# Nanobody substitutions against a bacterial single-stranded DNA-binding protein

The target was a bacterial single-stranded DNA-binding protein, which coats exposed DNA during replication and repair. The site was a largely hydrophobic face of beta strands, bordered by charged residues, loops and part of a helix.

Target sequence: MRGVNRVMLIGNLGKDPDIQILEGNIAVAKFSLATTETYKDRSGKLISQTEWHTVVLWRGLADLAQKYLHRGSLVYIEGRLKTRSWEDKEGNKKFATEIVGDNLIMLDKRSDGGDVHDATHGEELPPPAIEGNDERLPF

Starting binder, a 116-residue nanobody: QLQLVESGGGLVQAGGSLRLSCTASGSAPLMGWFRQGPGKEREFVAVIVIEVGYTYYVDSVKGRFTISRDNAKNTLYLQMNSLKSEDTAVYYCAAWTRSTAVLSYWGKGTRVTVSS

Modelled complex:
């Protein structure tokens, strides 16, 4: 038994996706995605709490992100958690947890006859290098 | 092939209620409702993640509309309360499958008209 690693997110992009084309003409897109929950505190007041996620899309999904996604876009993402590590120049071990997307559905865009393609998740690629400490992650 | 058939549309006065139904020929992990008002682009209304029961709504319908699913009947519902003239639209049921390609399925729509 291998366990379960599944993430489902619905939320809005914090800014336009960062796009890179890697060696071999491989597209990678990264963006921050906000999910917001509303709950009542002890006094009955409504409180909104936002959690930010780093989403990574590869190949055809990255192409869709480049073409159609912008700051504020509303999307549904299915994917999996991927944690990467590195050492900074002081020798400290650093970690980043990202969501590698397997499916992208644009909830604020018209879907033309079901042409959303499941891109590229049958091929393993190394995680993109290094995240920043904000919602934008340059490669 | 997943087939979706909407029903329950009609004419209703502002402040009234309607319940839309969408009967599916099979199951899908994600289902939802979109609408297209006169002269407007199709817009998102609500979605439900079937496996976990999470629902998500566009802000303009929050608190007024409720999306739900009857798994035994393969039927998706949209309960629409406190209807406004701005809710006048053709309402479409949508579903997305988790195959080797993400496929979206759409019904033909059911018309909702909210009179002042």
């Amino acid at each position: 038994m291998r366990g379960v690693n599944r993430v489902m997110l619905i939320g809005n992009l914090g800014k336009d996706p960062d796009i890179q084309i890697l060696e071999g003409n491989i597209a990678v897109a990264k963006f921050s995605l906000a999910t917001t929950e509303t709950y009542k505190d002890r006094s009955g007041k409504l409180i909104s709490q936002t959690e930010w996620h780093t989403v990574v899309l590869w190949r055809g999904l990255a192409d869709l992100a480049q073409k159609y996604l912008h700051r504020g876009s509303l999307v549904y993402i299915e994917g999996r958690l991927k944690t990467r590590s590195w050492e900074d120049k002081e020798g400290n071990k650093k970690f980043a947890t990202e969501i590698v997307g397997d499916n992208l559905i644009m909830l604020d865009k018209r879907s033309d006859g079901g042409d959303v393609h499941d891109a590229t998740h049958g091929e393993e690629l190394p995680p993109p290098a290094i995240e920043g400490n904000d919602e934008r992650l340059p490669f | 092939q997943l087939q979706l058939v909407e029903s329950g549309g009609g004419l209703v006065q502002a402040g009234g209620s309607l319940r839309l139904s969408c009967t599916a020929s099979g199951s899908a992990p994600l289902m939802g409702w979109f609408r297209q008002g006169p002269g407007k682009e199709r817009e998102f209304v609500a979605v439900i993640v079937i496996e976990v029961g999470y629902t998500y709504y566009v802000d303009s319908v929050k608190g007024r509309f409720t999306i739900s699913r009857d798994n035994a009947k393969n039927t998706l519902y949209l309960q629409m309360n406190s209807l406004k003239s701005e809710d006048t639209a053709v309402y479409y049921c949508a579903a997305w499958t988790r195959s080797t390609a993400v496929l979206s399925y759409w019904g033909k729509g059911t018309r909702v008209t909210v009179s002042s």

Every structure here, and every gain, loss or tie, was a computational estimate rather than a measurement. Residues were numbered sequentially along each chain, not by an antibody scheme. Each mutant was made from the incumbent, the best design at that point.

## 1. Leucine 30 to alanine, tyrosine 54 to phenylalanine

The binder with these substitutions was predicted to be a weaker hit than the starting design, which remained the incumbent. Binder Leu30 had rested against target Tyr76, while binder Tyr54 had no consistent partner. The mutant could not be placed reliably on the target. Lost hydrophobic bulk at position 30 was a plausible cause, though the substitutions were not separated.

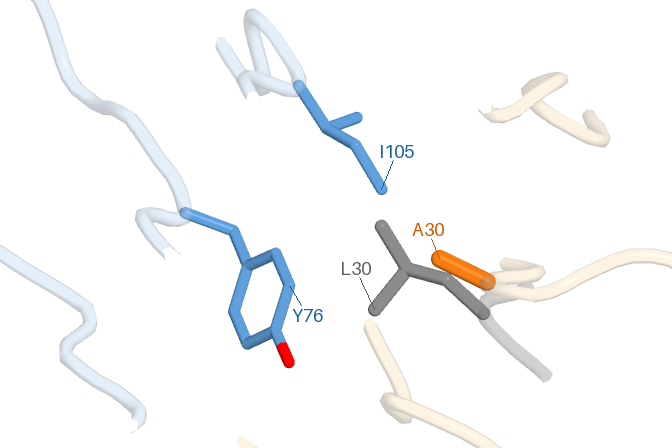
Leucine 30 to alanine with target Tyr76 and Ile105, showing the old side chain in gray, the new in orange and target residues in blue. Here and below, any dashes link polar atoms that lie close in one sampled model; a bond that most other predictions lack is treated as absent in the text.

## 2. Serine 99 to glycine, threonine 100 to serine

After these substitutions, the binder showed a computed gain in affinity and became the incumbent. Both positions, in its third complementarity-determining region (CDR3), went from having no stable contact to grazing target His121 and Gly122. The pose shifted: binder Val49 gained packing on target Tyr76, and binder Arg98 lost its packing on target Glu78. Smaller residues may have let the loop settle more comfortably.

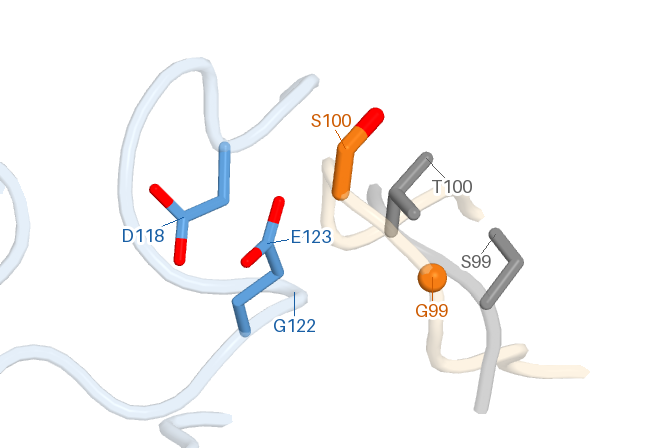
Serine 99 to glycine and threonine 100 to serine, with target Asp118, Gly122 and Glu123.

## 3. Leucine 103 to phenylalanine

The Phe103 variant was a keeper, predicted to bind better, and became the incumbent. Binder Leu103 had leaned on target His117, whereas the new ring lay against target Ile105 and Leu107, an aliphatic patch that probably suited its broad nonpolar face. As the binder repositioned, its Ala101 formed a backbone-to-backbone hydrogen bond with target Met106. These gains apparently outweighed the lost packing of binder Phe34 on target Leu107 and binder Val49 on target Tyr76.

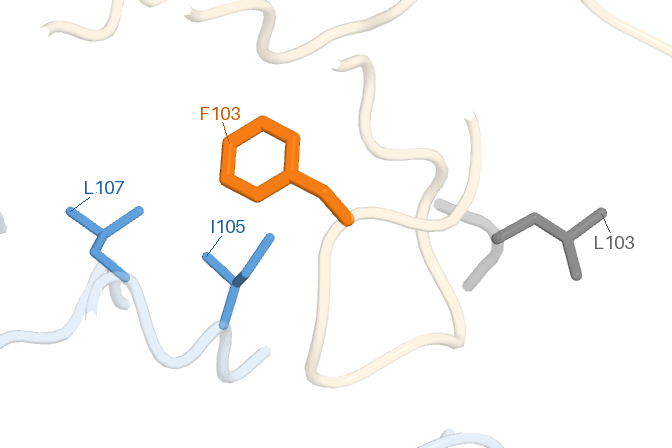
Leucine 103 to phenylalanine with target Ile105 and Leu107, the old binder overlaid on the new pose.

## 4. Alanine 101 to proline

If this substitution were made, the prediction suggested, binding would be about the same, so the incumbent stayed. Binder Pro101 kept alanine's backbone hydrogen bond to target Met106 and added packing on target Leu64, Val116 and His117. The ring seemed to fit, but its extra contacts brought no clear benefit.

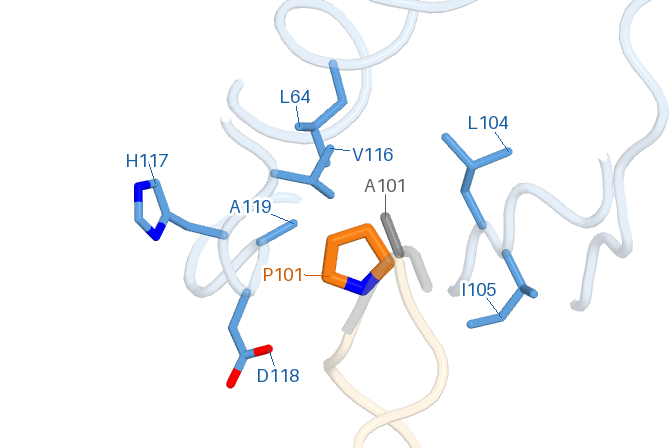
Alanine 101 to proline, with target residues including Leu64, Val116 and His117.

## 5. Valine 49 to isoleucine, arginine 98 to serine

This pair was expected to leave the strength of the complex essentially unchanged, and was not adopted. Binder Ile49 packed against target Met8 and Tyr76, which valine had only brushed. Binder Ser98 gave up arginine's salt bridge to target Glu78 and packing on target Asn103, but also removed a positive charge near target Arg6. Gains and losses may have cancelled.

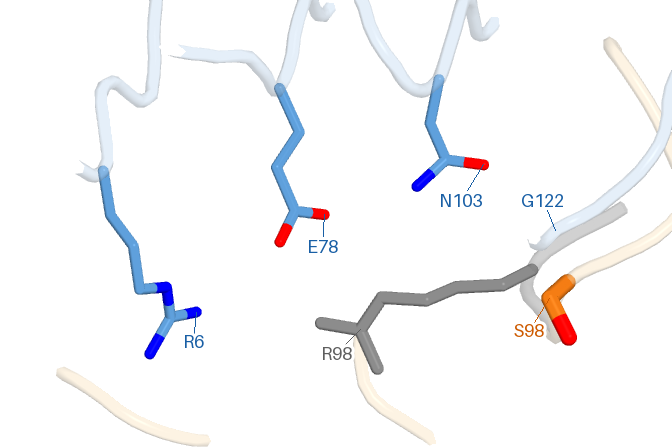
Arginine 98 to serine, with target Arg6, Glu78, Asn103 and Gly122.

## 6. Glycine 99 to proline

Carrying proline here, the binder was predicted to bind worse than the incumbent and was set aside. Binder Gly99 had made a backbone hydrogen bond to target Asn103, which proline merely skimmed. Proline restricts the backbone and lacks an amide hydrogen, so it probably fitted poorly at a position suited to a small, adaptable residue.

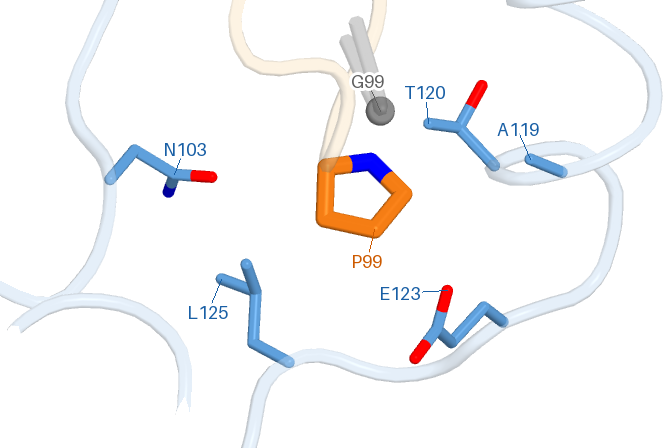
Glycine 99 to proline, with target residues including Asn103, Ala119 and Thr120.

## 7. Serine 100 to aspartate, phenylalanine 103 to leucine

The binder with this pair was modelled as a weaker hit, and the incumbent stood. Binder Asp100 lost serine's faint contacts, while binder Leu103 scarcely reached target Ile105 and no longer covered target Leu107. Backbone hydrogen bonds to target Asn103 and Met106 also disappeared. This agreed with the advantage of phenylalanine in mutant 3, although aspartate may have contributed.

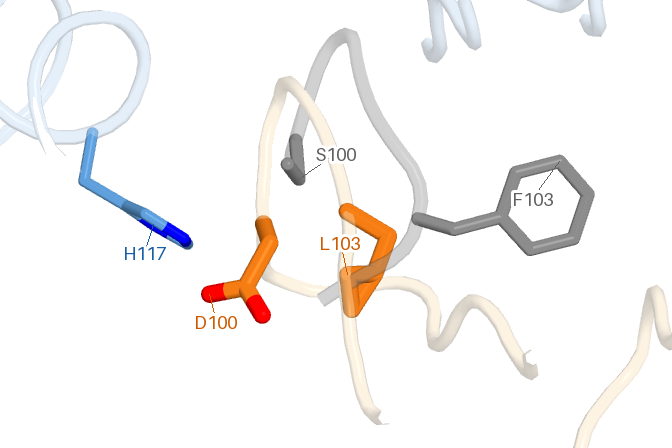
Serine 100 to aspartate and phenylalanine 103 to leucine with target His117, the old binder overlaid on the new pose.

## 8. Glycine 99 to serine, alanine 101 to proline

After these substitutions, computed affinity was about level with the incumbent's, and neither was carried forward. The backbone hydrogen bond from binder position 99 moved from target Asn103 to target Thr120. Binder Pro101 again held the bond to target Met106 and added packing around target Leu64, while binder Val49 returned to target Tyr76. As in mutant 4, added contacts did not guarantee a better design.

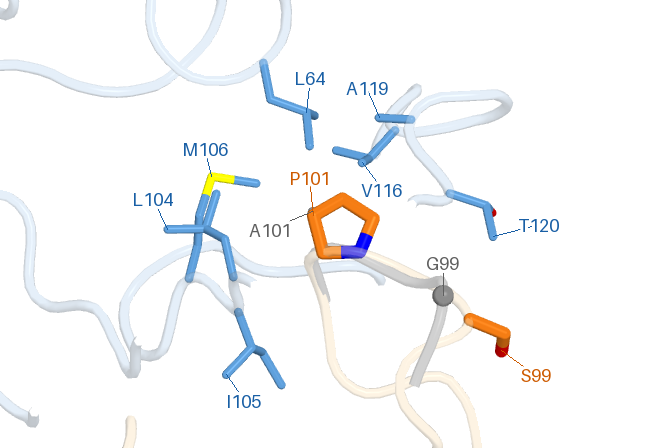
Glycine 99 to serine and alanine 101 to proline, with target residues including Leu64, Met106 and Thr120.

## 9. Tyrosine 56 to phenylalanine, tryptophan 96 to arginine

This variant was dropped, being predicted to bind far worse. Binder Tyr56 had covered target Ile10 and Leu74, and binder Trp96 had spanned target Tyr76, Glu78, Asn103 and Ile105. No dependable pose emerged for the mutant. Trading a broad indole for a flexible, charged chain seemed the likelier cause, though loss of the tyrosine hydroxyl was not tested alone.

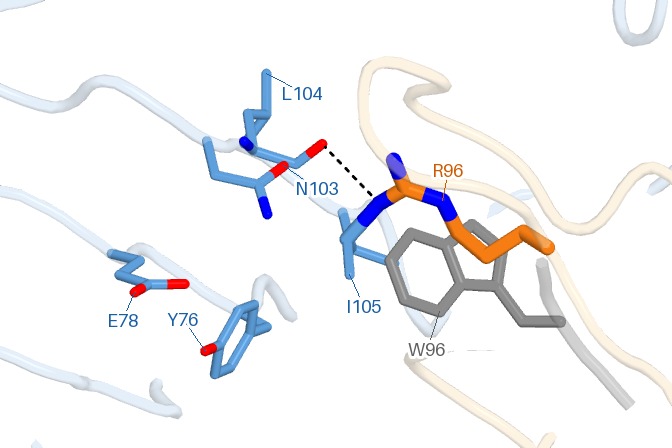
Tryptophan 96 to arginine, with target Tyr76, Glu78, Asn103, Leu104 and Ile105.

## 10. Tryptophan 96 to tyrosine, arginine 98 to glutamine

Were both substitutions made, predicted binding would be severely compromised, so neither was kept. Of tryptophan's partners, binder Tyr96 retained only target Ile105. Binder Gln98 lay against target His121, and the salt bridge to target Glu78 was gone. Because removing binder Arg98 had been tolerated in mutant 5, albeit alongside another change, suspicion fell mainly on the smaller ring at position 96.

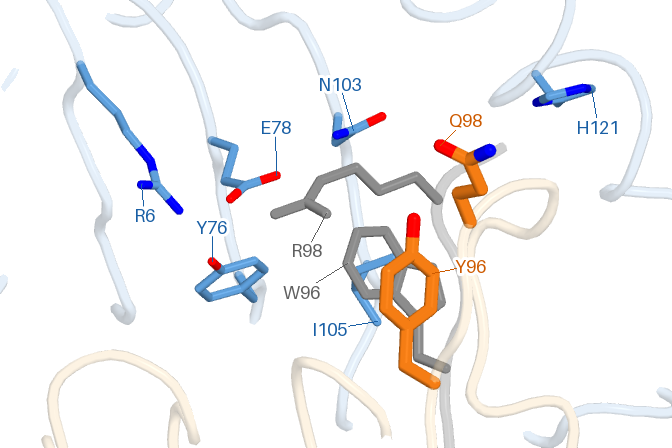
Tryptophan 96 to tyrosine and arginine 98 to glutamine, with target residues including Tyr76, Glu78, Ile105 and His121.

## 11. Leucine 30 to phenylalanine

This substitution was expected to weaken the complex and was rejected. Binder Phe30, in CDR1, met target Tyr76 and Ile105 just as leucine had. The losses lay in CDR3, where binder Trp96 left target Glu78, and binder Arg98 and Gly99 lost their contacts with target Asn103. The larger ring may have crowded that neighboring loop.

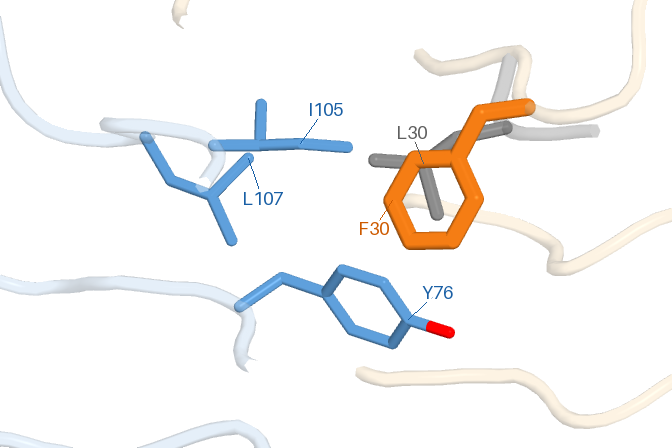
Leucine 30 to phenylalanine, with target Tyr76, Ile105 and Leu107.

## 12. Valine 52 to lysine, valine 102 to tyrosine

Carrying this pair, the binder was computed to bind worse, and the incumbent held. Binder Lys52 kept valine's contact with target Met8, while binder position 102 moved from target Val116 to target Met106, Arg110, Ser111 and Asp112. The pose changed, and the salt bridge from binder Glu51 to target Arg6 broke. Either the new positive charge or the bulky ring could have been responsible.

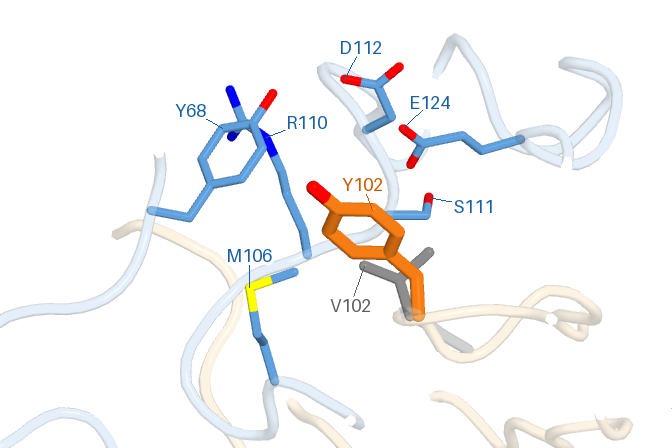
Valine 102 to tyrosine with target residues including Met106, Arg110, Ser111 and Asp112, the old binder overlaid on the new pose.

## 13. Proline 29 to alanine, tyrosine 54 to serine

The binder with these substitutions was a stronger predicted hit and became the incumbent. Binder position 29 had no lasting contact before or after, and binder Ser54 gave up tyrosine's packing on target Ile10. Binder Val49 regained target Tyr76, but binder Glu51 approached the like charge of target Glu78, and binder Gly99 lost its bond to target Asn103. The contacts did not readily explain the gain.

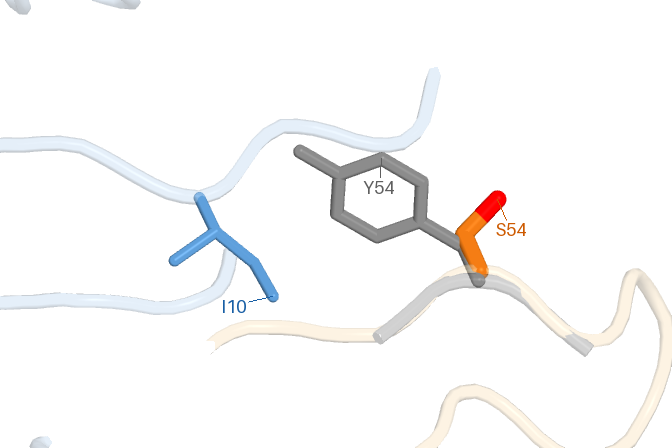
Tyrosine 54 to serine, with target Ile10.

## 14. Glycine 99 to leucine

After this substitution, the binder lost computed affinity, so glycine stayed. Binder Gly99 had by now formed a backbone hydrogen bond to target His121, whereas leucine found no steady partner. The pose moved, and binder Trp96 came away from target Tyr76 and Glu78. Together with the proline result, this suggested that the position tolerated neither bulk nor rigidity.

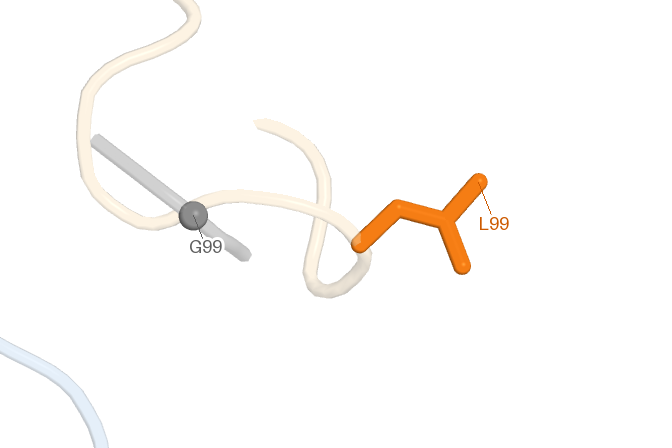
Glycine 99 to leucine, the old binder overlaid on the new pose, with no target residue near enough to draw.

## 15. Glutamate 51 to arginine, alanine 101 to leucine

This variant was predicted to bind worse and was dropped. Reversing the charge at binder position 51, in CDR2, ended the close approach to target Glu78 but also removed the salt bridge to target Arg6. Binder Leu101 packed against target Leu64, which alanine had touched lightly, while binder Val49 lost target Tyr76. The broken ion pair was a plausible cause, though not an isolated one.

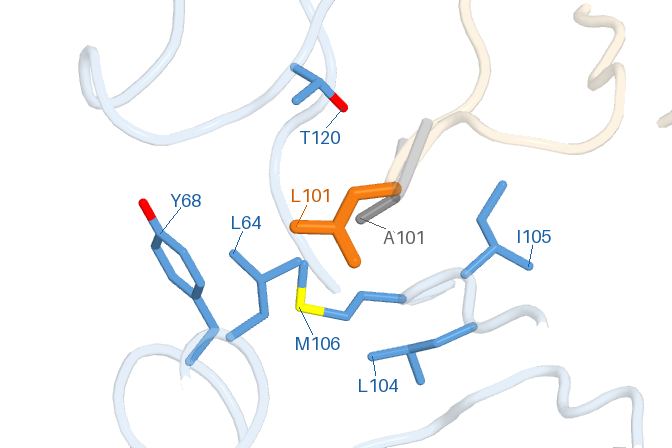
Alanine 101 to leucine, with target residues including Leu64, Leu104, Ile105 and Met106.

## 16. Alanine 29 to phenylalanine, valine 49 to threonine

If these substitutions were made, modelled binding would be greatly impaired, so the incumbent remained. Binder Phe29, like alanine, made no consistent contact. Binder Thr49 lost valine's packing on target Tyr76, and binder Trp96 slipped off target Glu78. A hydroxyl probably suited the hydrophobic patch less than a methyl did, but an earlier incumbent had managed without that valine's packing, so bulk at position 29 may also have mattered.

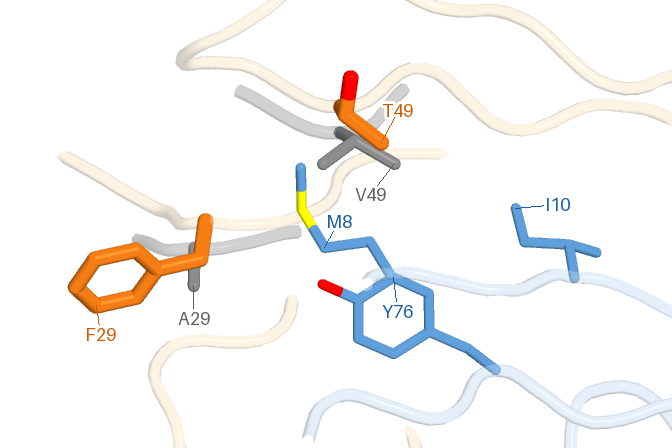
Alanine 29 to phenylalanine and valine 49 to threonine, with target Met8, Ile10 and Tyr76.

## 17. Glutamate 51 to aspartate, tryptophan 96 to valine

This pair was expected to weaken the complex and was not kept. Binder Asp51 preserved the charge but lost the salt bridge to target Arg6, perhaps for lack of reach. Binder Val96 held target Ile105 while relinquishing target Tyr76, Glu78 and Asn103. Either shortened side chain could have accounted for the decline.

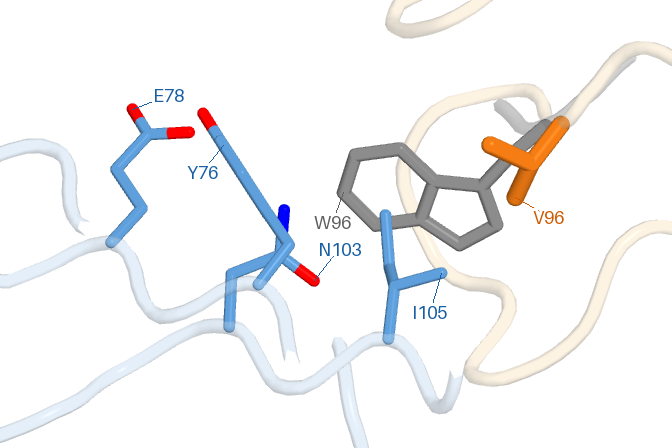
Tryptophan 96 to valine, with target Tyr76, Glu78, Asn103 and Ile105.

## The final design and the target's preferences

Mutant 13 was the best design overall, predicted to be far better than the start and with a confidently modelled interface. It carried proline 29 to alanine, tyrosine 54 to serine, serine 99 to glycine, threonine 100 to serine and leucine 103 to phenylalanine.

Final sequence: QLQLVESGGGLVQAGGSLRLSCTASGSAALMGWFRQGPGKEREFVAVIVIEVGSTYYVDSVKGRFTISRDNAKNTLYLQMNSLKSEDTAVYYCAAWTRGSAVFSYWGKGTRVTVSS

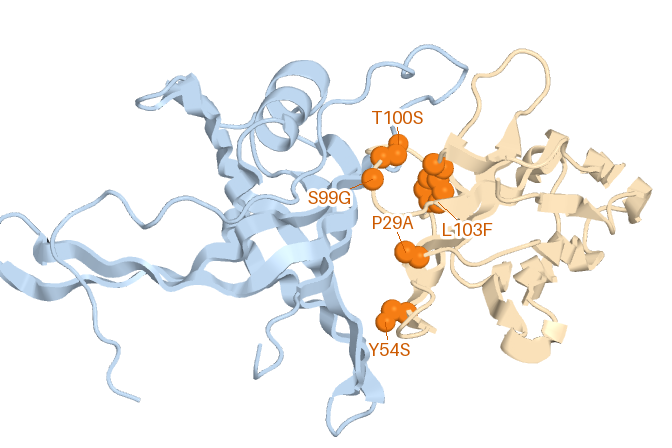
The final complex, with the target in pale blue, the binder in pale orange and side chains that differ from the start as orange spheres.

The predictions favored broad aromatic side chains on the target's strand face: binder Trp96 across target Tyr76, Glu78, Asn103 and Ile105, and binder Phe103 on target Ile105 and Leu107. Phenylalanine's benefit was isolated, whereas tryptophan was only replaced alongside other changes, always unfavorably. Moderate aliphatic residues surrounded this core, with binder Leu30 and Val49 on target Tyr76 and binder Val52 on target Met8. Binder Phe44 and Tyr56 covered target Leu74.

At the charged edge, the favored design paired binder Glu51 with target Arg6 and binder Arg98 with target Glu78, the latter pairing apparently more replaceable. Small residues at binder positions 99 and 100 suited CDR3, and proline at 101 was tolerated without gain.

Single substitutions argued for avoiding proline or leucine at binder position 99 and phenylalanine at 30. Less certainly, paired substitutions argued against shrinking binder Leu30, making Val49 polar, shortening Glu51 or reversing its charge, and giving up Trp96.